Interface variants of an antibody Fv against SsgA

The target is the sporulation and cell division protein SsgA. The site is a patch of beta strands and adjoining loops, where charged side chains lie among threonines, prolines and other uncharged residues.

Target sequence: MRPSKVAITGLPVQLLLSPGAVLMPLRMDLAYDPGDPYAVRVLFTYPDTRRTVEWIMGRDLLAAGMAEPAGEGDVRIWPARTAARDAVHIRLSGLTGTALFEAPAEEIAAFLRATEAVVPSGTESRHLDMGALLTHLLAEG

The binder is an antibody Fv with a heavy chain (HC) and a light chain (LC), each numbered sequentially rather than by an antibody scheme.

Starting design: VH: QVQLVQSGAEVKKPGASVKVSCKASGYTFDSRLANWVRQAPGQGLEWMGEINVKVDLPYYDEKFQGRVTMTRDTSISTAYMELSRLRSDDTAVYYCARHDNSKGKLREYWGQGTTVTVSS VL: DIQMTQSPSFLSASVGDRVTITCRASQSVQSFLAWYQQKPEKAPKRLIYKASNLSSGVPSRFSGSGSGTEFTLTISSLQPEDFATYYCQQVLSASLTFGQGTKLEIK

A model of the two together, with the target as the first chain:
């Protein structure tokens, strides 16, 4: 039986805009495809423009950042405690700057548990898309 | 010019399903989301959900969970909305809508609407 | 879900009148509110985004104001083409809920 894709959608997150801590609400969606078993797709949607921005990050990196600071370079993740609820901070750095997001920890943890149920950590190589790998190897420039 | 063209009117019996299509033509560089909105005769607008057509990721309003499926076919630039287990109060005009933020202006495009009539 | 309630449900007015339509959210939507105009047998048209910004091509007689839970659409001098149904929509949450509408009729 082939493992199912996993998604959680409609998560409220806050974007911290520069000094002064101006917060902008966004929608975050998380998706996991067993055919790309090491990665999580993270989608941010701006509420009034409906523009979406996509990031790919390691599942293990996201999981590690839920417990303690994790990441190098463009993606850094760490737990945060707020007065209202537990959160996760996600810092994304690109060519045009750095963005800091505050996201709900409980829902991200539930998503990660669901991804583990379909592709347990340590078994990822069994699910690699060999057709895509062969196509890449054959398309030598 | 951006244009959204929907499939034609449908008449269905209670318990059936309907699948409405919405084909995009013209250039919509930043348009990732296809929204679905319905309007029963003489009633207001009701948001049903949306799909990110680039990554095939839908989000449904709670009211339609379990009955609605939103999909797309990127090869023909078409989004779909399927509503199952139809009842008479699903009689409505169904609209698709998409946004375009190119050239610094927020623009919103709507299909012409698809009338779905559910009757015994 | 964030519920949106409009008032009045019906409004009768004459050309040249100043018209005010109110929208109340069940919880704060900050400034993430849009206003739509819909004429009979046509798709809706967005007039206002982010509470007070006019969409491209919308006449300046339309204005929006408010934040949090209370919002107002104002038409400063009603024109014949403004007779339509008006909807507010919150766009803060993932589920983009509309108000029930306000039908503006010619007196």
């Amino acid at each position: 039986m082939r493992p199912s894709k996993v998604a959680i959608t409609g998560l409220p997150v806050q974007l911290l805009l520069s000094p002064g801590a101006v917060l902008m609400p966004l929608r975050m969606d998380l998706a996991y495809d067993p055919g790309d078993p090491y990665a999580v797709r993270v989608l941010f949607t701006y509420p009034d423009t409906r523009r979406t921005v996509e990031w790919i990050m390691g599942r293990d990196l996201l999981a590690a950042g839920m417990a303690e600071p994790a990441g190098e370079g463009d993606v850094r993740i760490w737990p945060a405690r707020t007065a209202a609820r537990d959160a996760v901070h996600i810092r994304l750095s690109g060519l045009t700057g750095t963005a800091l997001f505050e996201a709900p920890a409980e829902e991200i943890a539930a998503f990660l548990r669901a991804t583990e149920a379909v592709v347990p950590s340590g078994t990822e190589s069994r699910h690699l898309d060999m057709g895509a790998l062969l196509t890449h190897l054959l398309a030598e420039g | 010019q951006v244009q959204l063209v929907q499939s034609g009117a449908e008449v269905k019996k209670p318990g059936a399903s309907v699948k409405v299509s919405c084909k995009a033509s013209g250039y919509t560089f930043d348009s990732r989301l296809a929204n679905w909105v319905r309007q029963a005769p003489g009633q207001g607008l009701e948001w049903m959900g949306e799909i990110n057509v680039k990554v095939d990721l839908p989000y449904y309003d709670e009211k339609f969970q379990g009955r609605v499926t939103m999909t797309r076919d990127t090869s023909i630039s078409t989004a779909y909305m399927e509503l199952s287990r139809l009842r008479s109060d699903d009689t409505a005009v169904y609209y698709c809508a998409r946004h375009d933020n190119s050239k610094g202006k927020l623009r919103e495009y709507w299909g012409q609407g698809t009338t779905v009539t559910v009757s015994s | 879900d964030i519920q949106m309630t409009q008032s009045p449900s019906f409004l009768s007015a004459s050309v040249g009148d100043r018209v005010t339509i109110t929208c109340r959210a069940s919880q704060s939507v900050q400034s993430f509110l849009a206003w739509y105009q819909q004429k009979p047998e046509k798709a809706p048209k967005r007039l206002i985004y982010k509470a007070s910004n006019l969409s491209s091509g919308v006449p300046s007689r339309f204005s929006g104001s408010g934040s949090g839970t209370e919002f107002t659409l104002t038409i400063s001098s009603l024109q014949p083409e403004d007779f339509a149904t008006y909807y507010c929509q919150q766009v803060l949450s993932a589920s983009l809920t509309f108000g029930q509408g306000t039908k503006l009729e010619i007196k």

All structures and effects on binding described here come from computation, not experiment. Each candidate is made from, and compared with, the best design so far, called the incumbent.

With HC N101D, LC F32Y and LC A94S, the complex is predicted to be more tightly bound than at the start. In CDR-H3, HC Asn101 hydrogen-bonds to the backbone of target Thr49, whereas Asp101 rests against target Thr49 and Arg51, where its negative charge may suit the arginine. LC Tyr32 keeps the phenylalanine's contacts with target Pro25, Pro47 and Asp48, and LC position 94 shifts its contact from target Gly10 to Arg27. Elsewhere, HC Lys54 gains a salt bridge to target Glu54. No single swap can be credited, and all three carry forward.

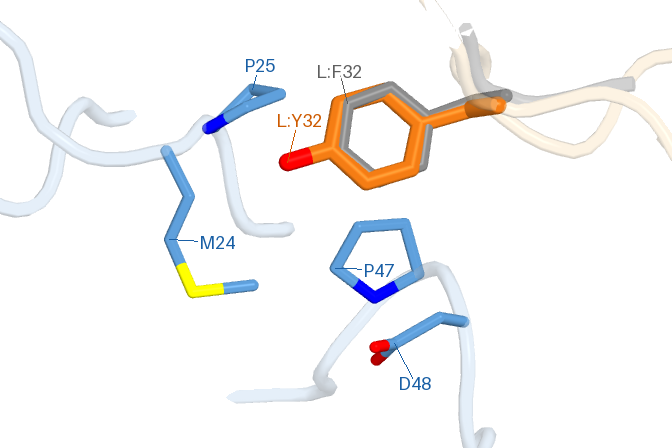
LC F32Y beside target Met24, Pro25, Pro47 and Asp48, with the old side chain gray, the new one orange and target residues blue. Each close-up shows one of several predicted models, with close polar atoms joined by dashes; the text counts only contacts that most of the models share.

HC L33I with HC V55I gives a binder predicted to be far poorer than the incumbent. HC Leu33 in CDR-H1 lies against target Arg50 and Thr52, and HC Val55 in CDR-H2 against target Arg41 and Leu43. The candidate cannot be placed reliably, so its contacts are unknown. Both swaps preserve hydrophobicity, which suggests that shape matters at one position or both.

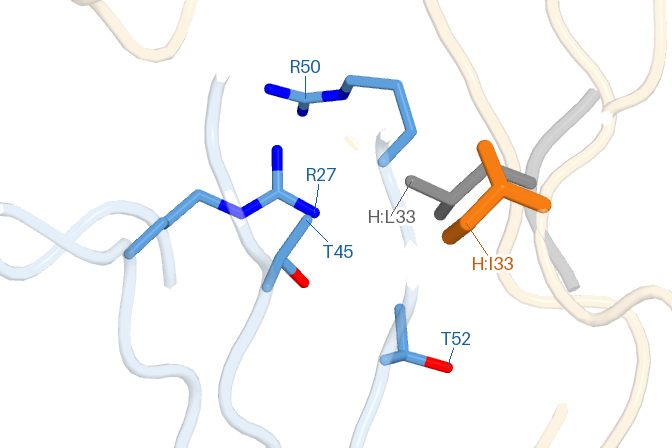
HC L33I with target Arg27, Thr45, Arg50 and Thr52.

HC E50Q pushes predicted binding sharply downward. HC Glu50 in CDR-H2 forms salt bridges with target Arg27 and Arg50, and with glutamine no dependable binding arrangement emerges. Glutamine is nearly the same size but neutral, so the missing charge is the probable cause.

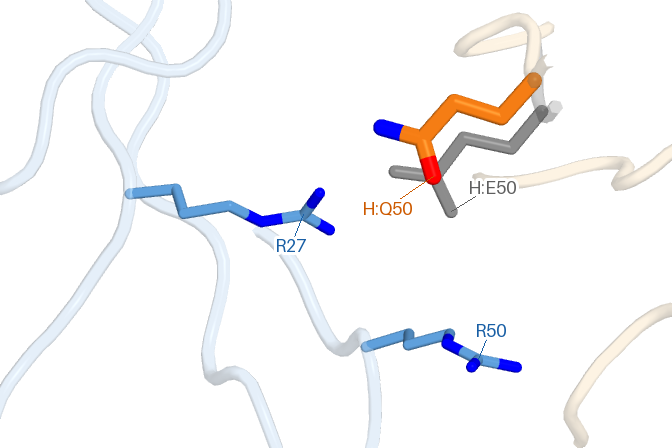
HC E50Q with target Arg27 and Arg50.

Against the incumbent, HC Y59E loses on predicted binding. HC Tyr59 in CDR-H2 covers target Thr9 and Gly10. Glutamate instead forms a salt bridge with target Arg27 but sits near the like charge of target Asp29, and LC Q30's contact with target Pro25 disappears. Repulsion and lost ring packing plausibly outweigh the new ion pair.

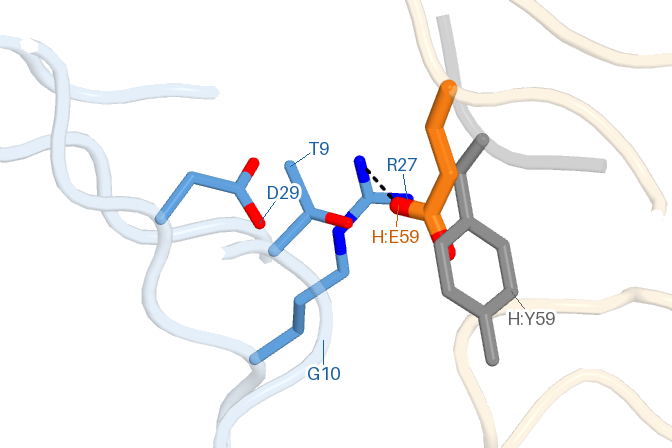
HC Y59E with target Thr9, Gly10, Arg27 and Asp29.

With LC Y32I, the modelled complex seems much more loosely bound. LC Tyr32 in CDR-L1 spans target Pro25, Pro47 and Asp48, while the isoleucine candidate has no trustworthy placement. Aromatic rings stack well on prolines, and a smaller, branched side chain probably cannot supply the flat face that phenylalanine and tyrosine share.

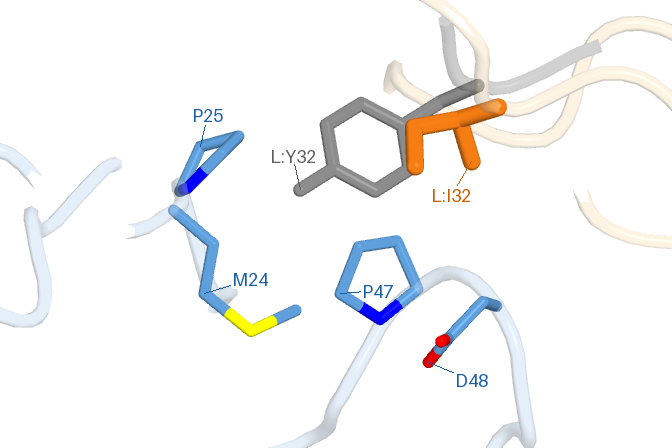
LC Y32I with target Met24, Pro25, Pro47 and Asp48.

HC V55L is expected to make a poorer binder than the incumbent. Leucine meets target Arg41 and Leu43, as valine does. HC Asn52 gains contact with target Leu43 and HC Asp101 forms a salt bridge with target Arg51, while LC Gln30 loses target Pro25. These contacts do not readily explain the decline.

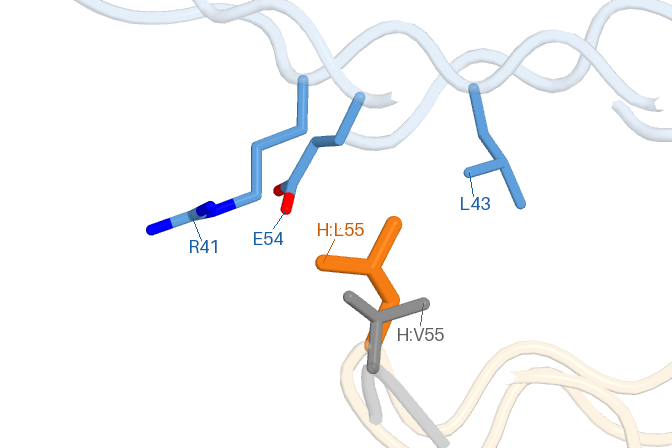
HC V55L with target Arg41, Leu43 and Glu54.

Together, HC E50P, HC P58A and LC Y32D drive computed binding steeply downward. In the incumbent, HC Glu50 pairs with target Arg27 and Arg50, HC Pro58 grazes target Thr9, and LC Tyr32 covers the target prolines. The candidate's geometry is uncertain. It removes both the arginines' partner and the aromatic ring, and may put an acid near target Asp48, but the effects cannot be separated.

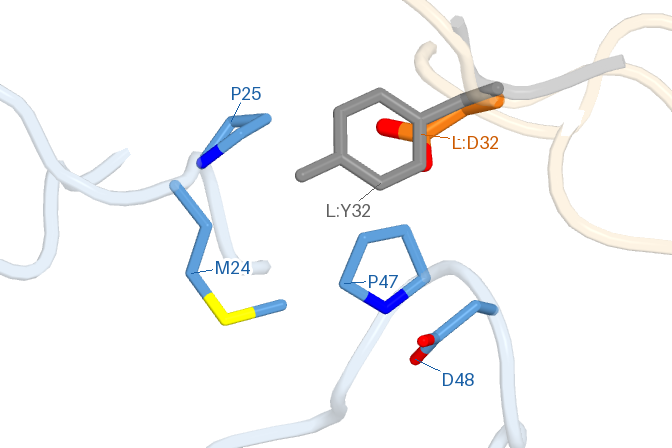
LC Y32D, laid onto the earlier design's pose, with target Met24, Pro25, Pro47 and Asp48.

Against the incumbent, HC L57K is predicted to lose heavily on binding. HC Leu57 in CDR-H2 sits against target Thr9 and Asp29. Although lysine might seem a natural partner for that aspartate, no credible complex results. The position may need nonpolar packing, since partly burying a charge costs favorable interactions with water.

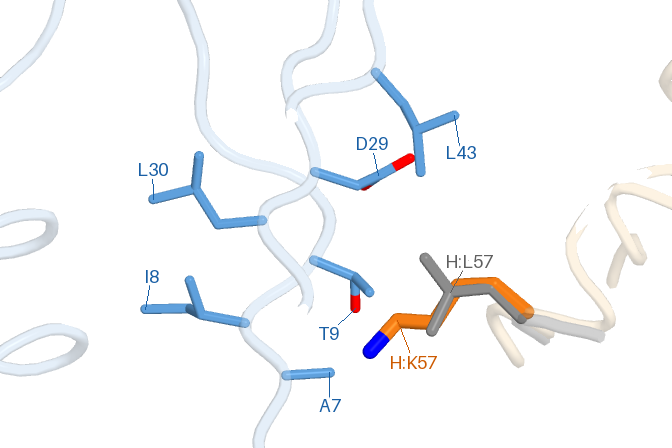
HC L57K, laid onto the earlier design's pose, with target residues including Ala7, Thr9, Asp29 and Leu43.

With HC K54R, HC L57Q and HC Y59D, the complex is computed to be far more loosely bound. The original CDR-H2 residues provide the salt bridge to target Glu54 and the packing over target Thr9, Gly10 and Asp29, and their replacements cannot be located with confidence. The result agrees with the earlier losses on replacing HC Leu57 or Tyr59, but isolates none of the swaps.

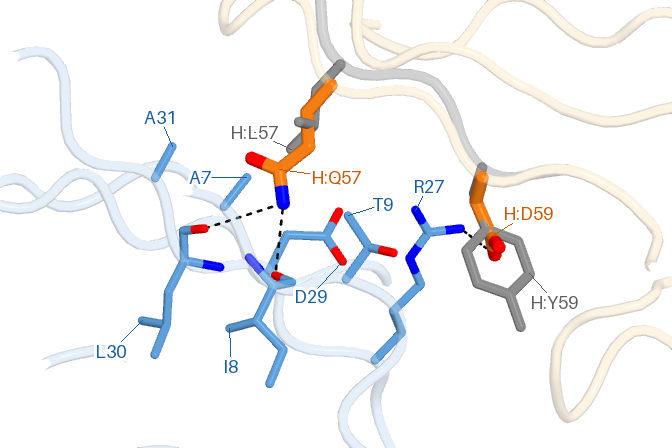
HC L57Q and HC Y59D with target residues including Thr9, Arg27, Asp29 and Ala31.

LC V91I yields a binder predicted to be on par with the incumbent. LC Val91 in CDR-L3 only brushes target Pro47 and Arg50, and isoleucine adds an equally faint contact with target Asp48. The extra carbon apparently finds little to pack against, and valine stays.

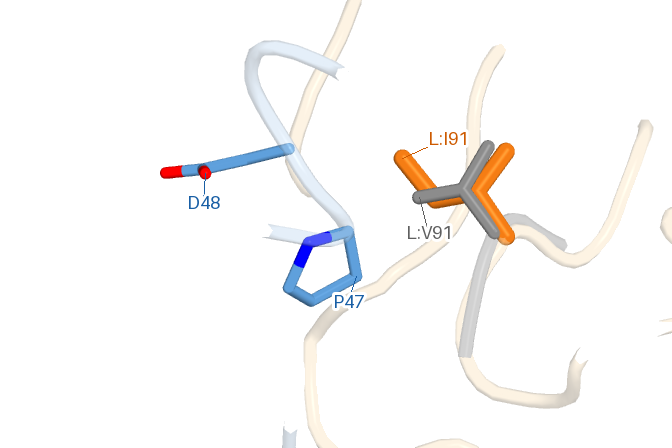
LC V91I with target Pro47 and Asp48.

HC L33Y sends predicted binding far downward. Leucine fits against target Arg50 and Thr52, whereas tyrosine leaves the binding mode unresolved. The ring may be too bulky here. A close fit around leucine would also be consistent with the earlier candidate containing HC L33I.

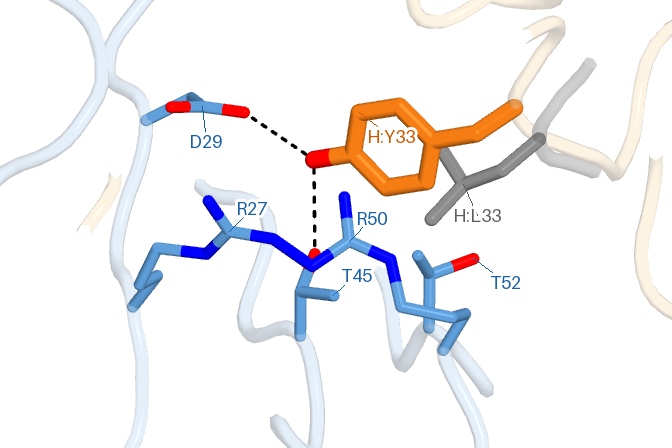
HC L33Y with target Arg27, Asp29, Thr45, Arg50 and Thr52.

Against the incumbent, HC P58T wins on predicted binding by a wide margin. Proline in this CDR-H2 position scarcely reaches target Thr9, while threonine makes a backbone hydrogen bond to it. Neighboring HC Leu57 also trades its contact with target Asp29 for nonpolar Ala31. Proline lacks an amide hydrogen and restricts the main chain, so the gain may owe more to its removal than to the threonine side chain. The earlier HC P58A does not test this idea, because its accompanying swaps could have masked a benefit. HC P58T carries forward.

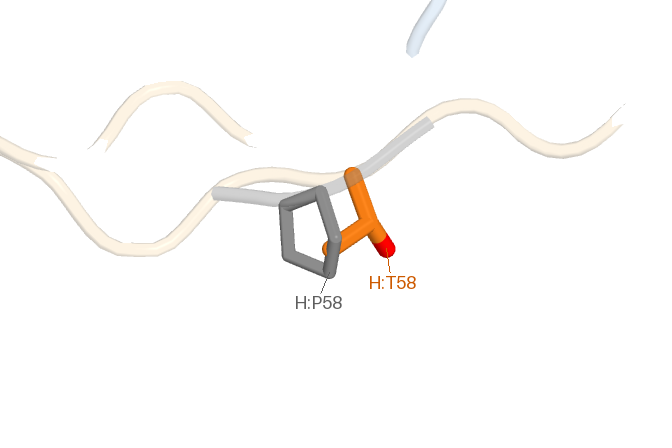
HC P58T, with no target residue close enough to be drawn.

With HC D101R and LC K50Q, the modelled complex seems more loosely bound than the new incumbent. HC Asp101 lies against target Arg51, whereas arginine contacts target Thr49 instead. In CDR-L2, LC Lys50 rests on target Asp48, which glutamine hardly reaches. HC Leu57 also loses target Thr9. Each swap removes a charge complementary to its target neighbor, so either could contribute.

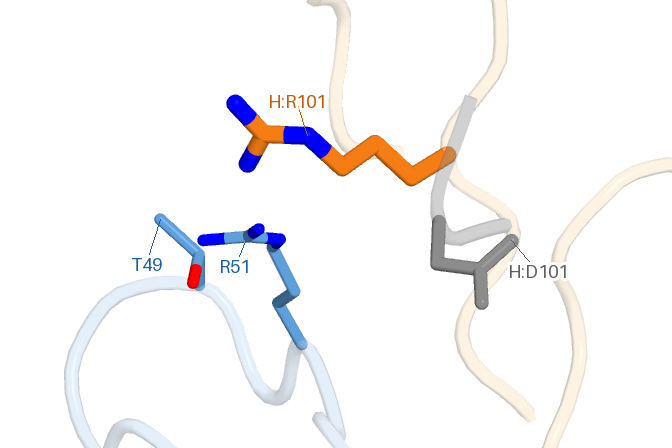
HC D101R with target Thr49 and Arg51.

HC R32P with LC S94A is predicted to give a better binder than the incumbent. HC Arg32 in CDR-H1 has no stable target contact in the incumbent, while proline settles against target Thr52. Adjacent HC Ser31 now touches target Arg50 and hydrogen-bonds to its backbone, perhaps because proline steadies the loop. LC position 94 returns to alanine, exchanging a hydrogen bond to the backbone of target Gly10 for packing on that residue. Both swaps are kept, though their separate contributions are unknown.

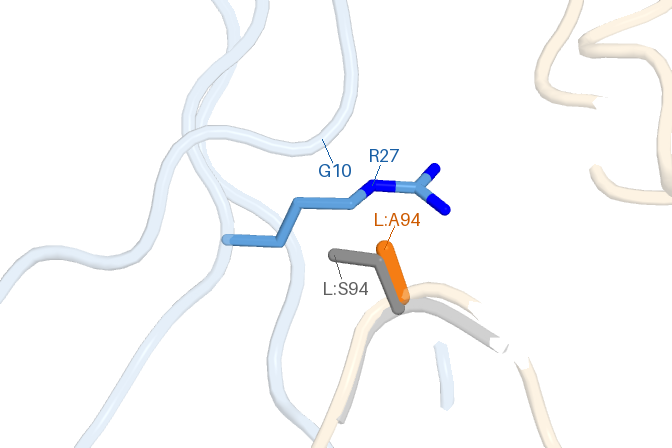
LC S94A with target Gly10 and Arg27.

This candidate is the best overall and is predicted to bind far better than the start. It carries HC R32P, HC P58T, HC N101D and LC F32Y.

Final design: VH: QVQLVQSGAEVKKPGASVKVSCKASGYTFDSPLANWVRQAPGQGLEWMGEINVKVDLTYYDEKFQGRVTMTRDTSISTAYMELSRLRSDDTAVYYCARHDDSKGKLREYWGQGTTVTVSS VL: DIQMTQSPSFLSASVGDRVTITCRASQSVQSYLAWYQQKPEKAPKRLIYKASNLSSGVPSRFSGSGSGTEFTLTISSLQPEDFATYYCQQVLSASLTFGQGTKLEIK

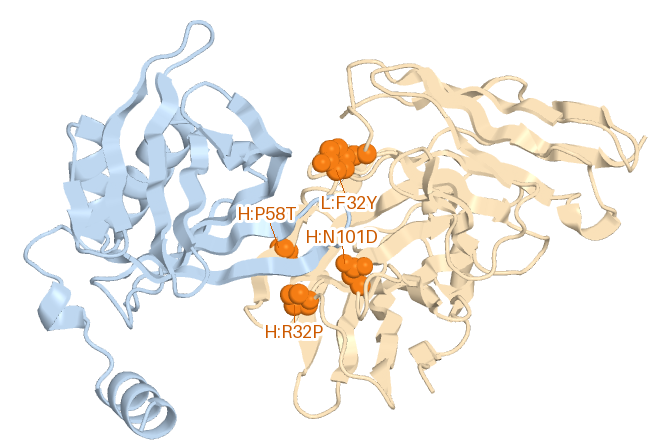
The whole final complex, with the target pale blue, the binder pale orange and side chains that differ from the start as orange spheres.

For this target, the predictions favor an acid at HC 50 to pair with target Arg27 and Arg50, surrounded by closely fitted packing residues. These are HC Leu33 against target Arg50, HC Val55 against target Arg41 and Leu43, and HC Leu57 against target Thr9 and Ala31. They also favor aromatic rings at HC 59, over target Thr9 and Gly10, and at LC 32, over target Pro25 and Pro47, along with threonine at HC 58 for a backbone hydrogen bond to target Thr9. HC Pro32 and HC Asp101 have support only from combined swaps, and LC 91 accepts valine or isoleucine. The predictions argue against neutralizing HC Glu50, enlarging HC 33 or 55, placing charge at HC 57 or 59, keeping proline at HC 58, and removing the ring at LC 32.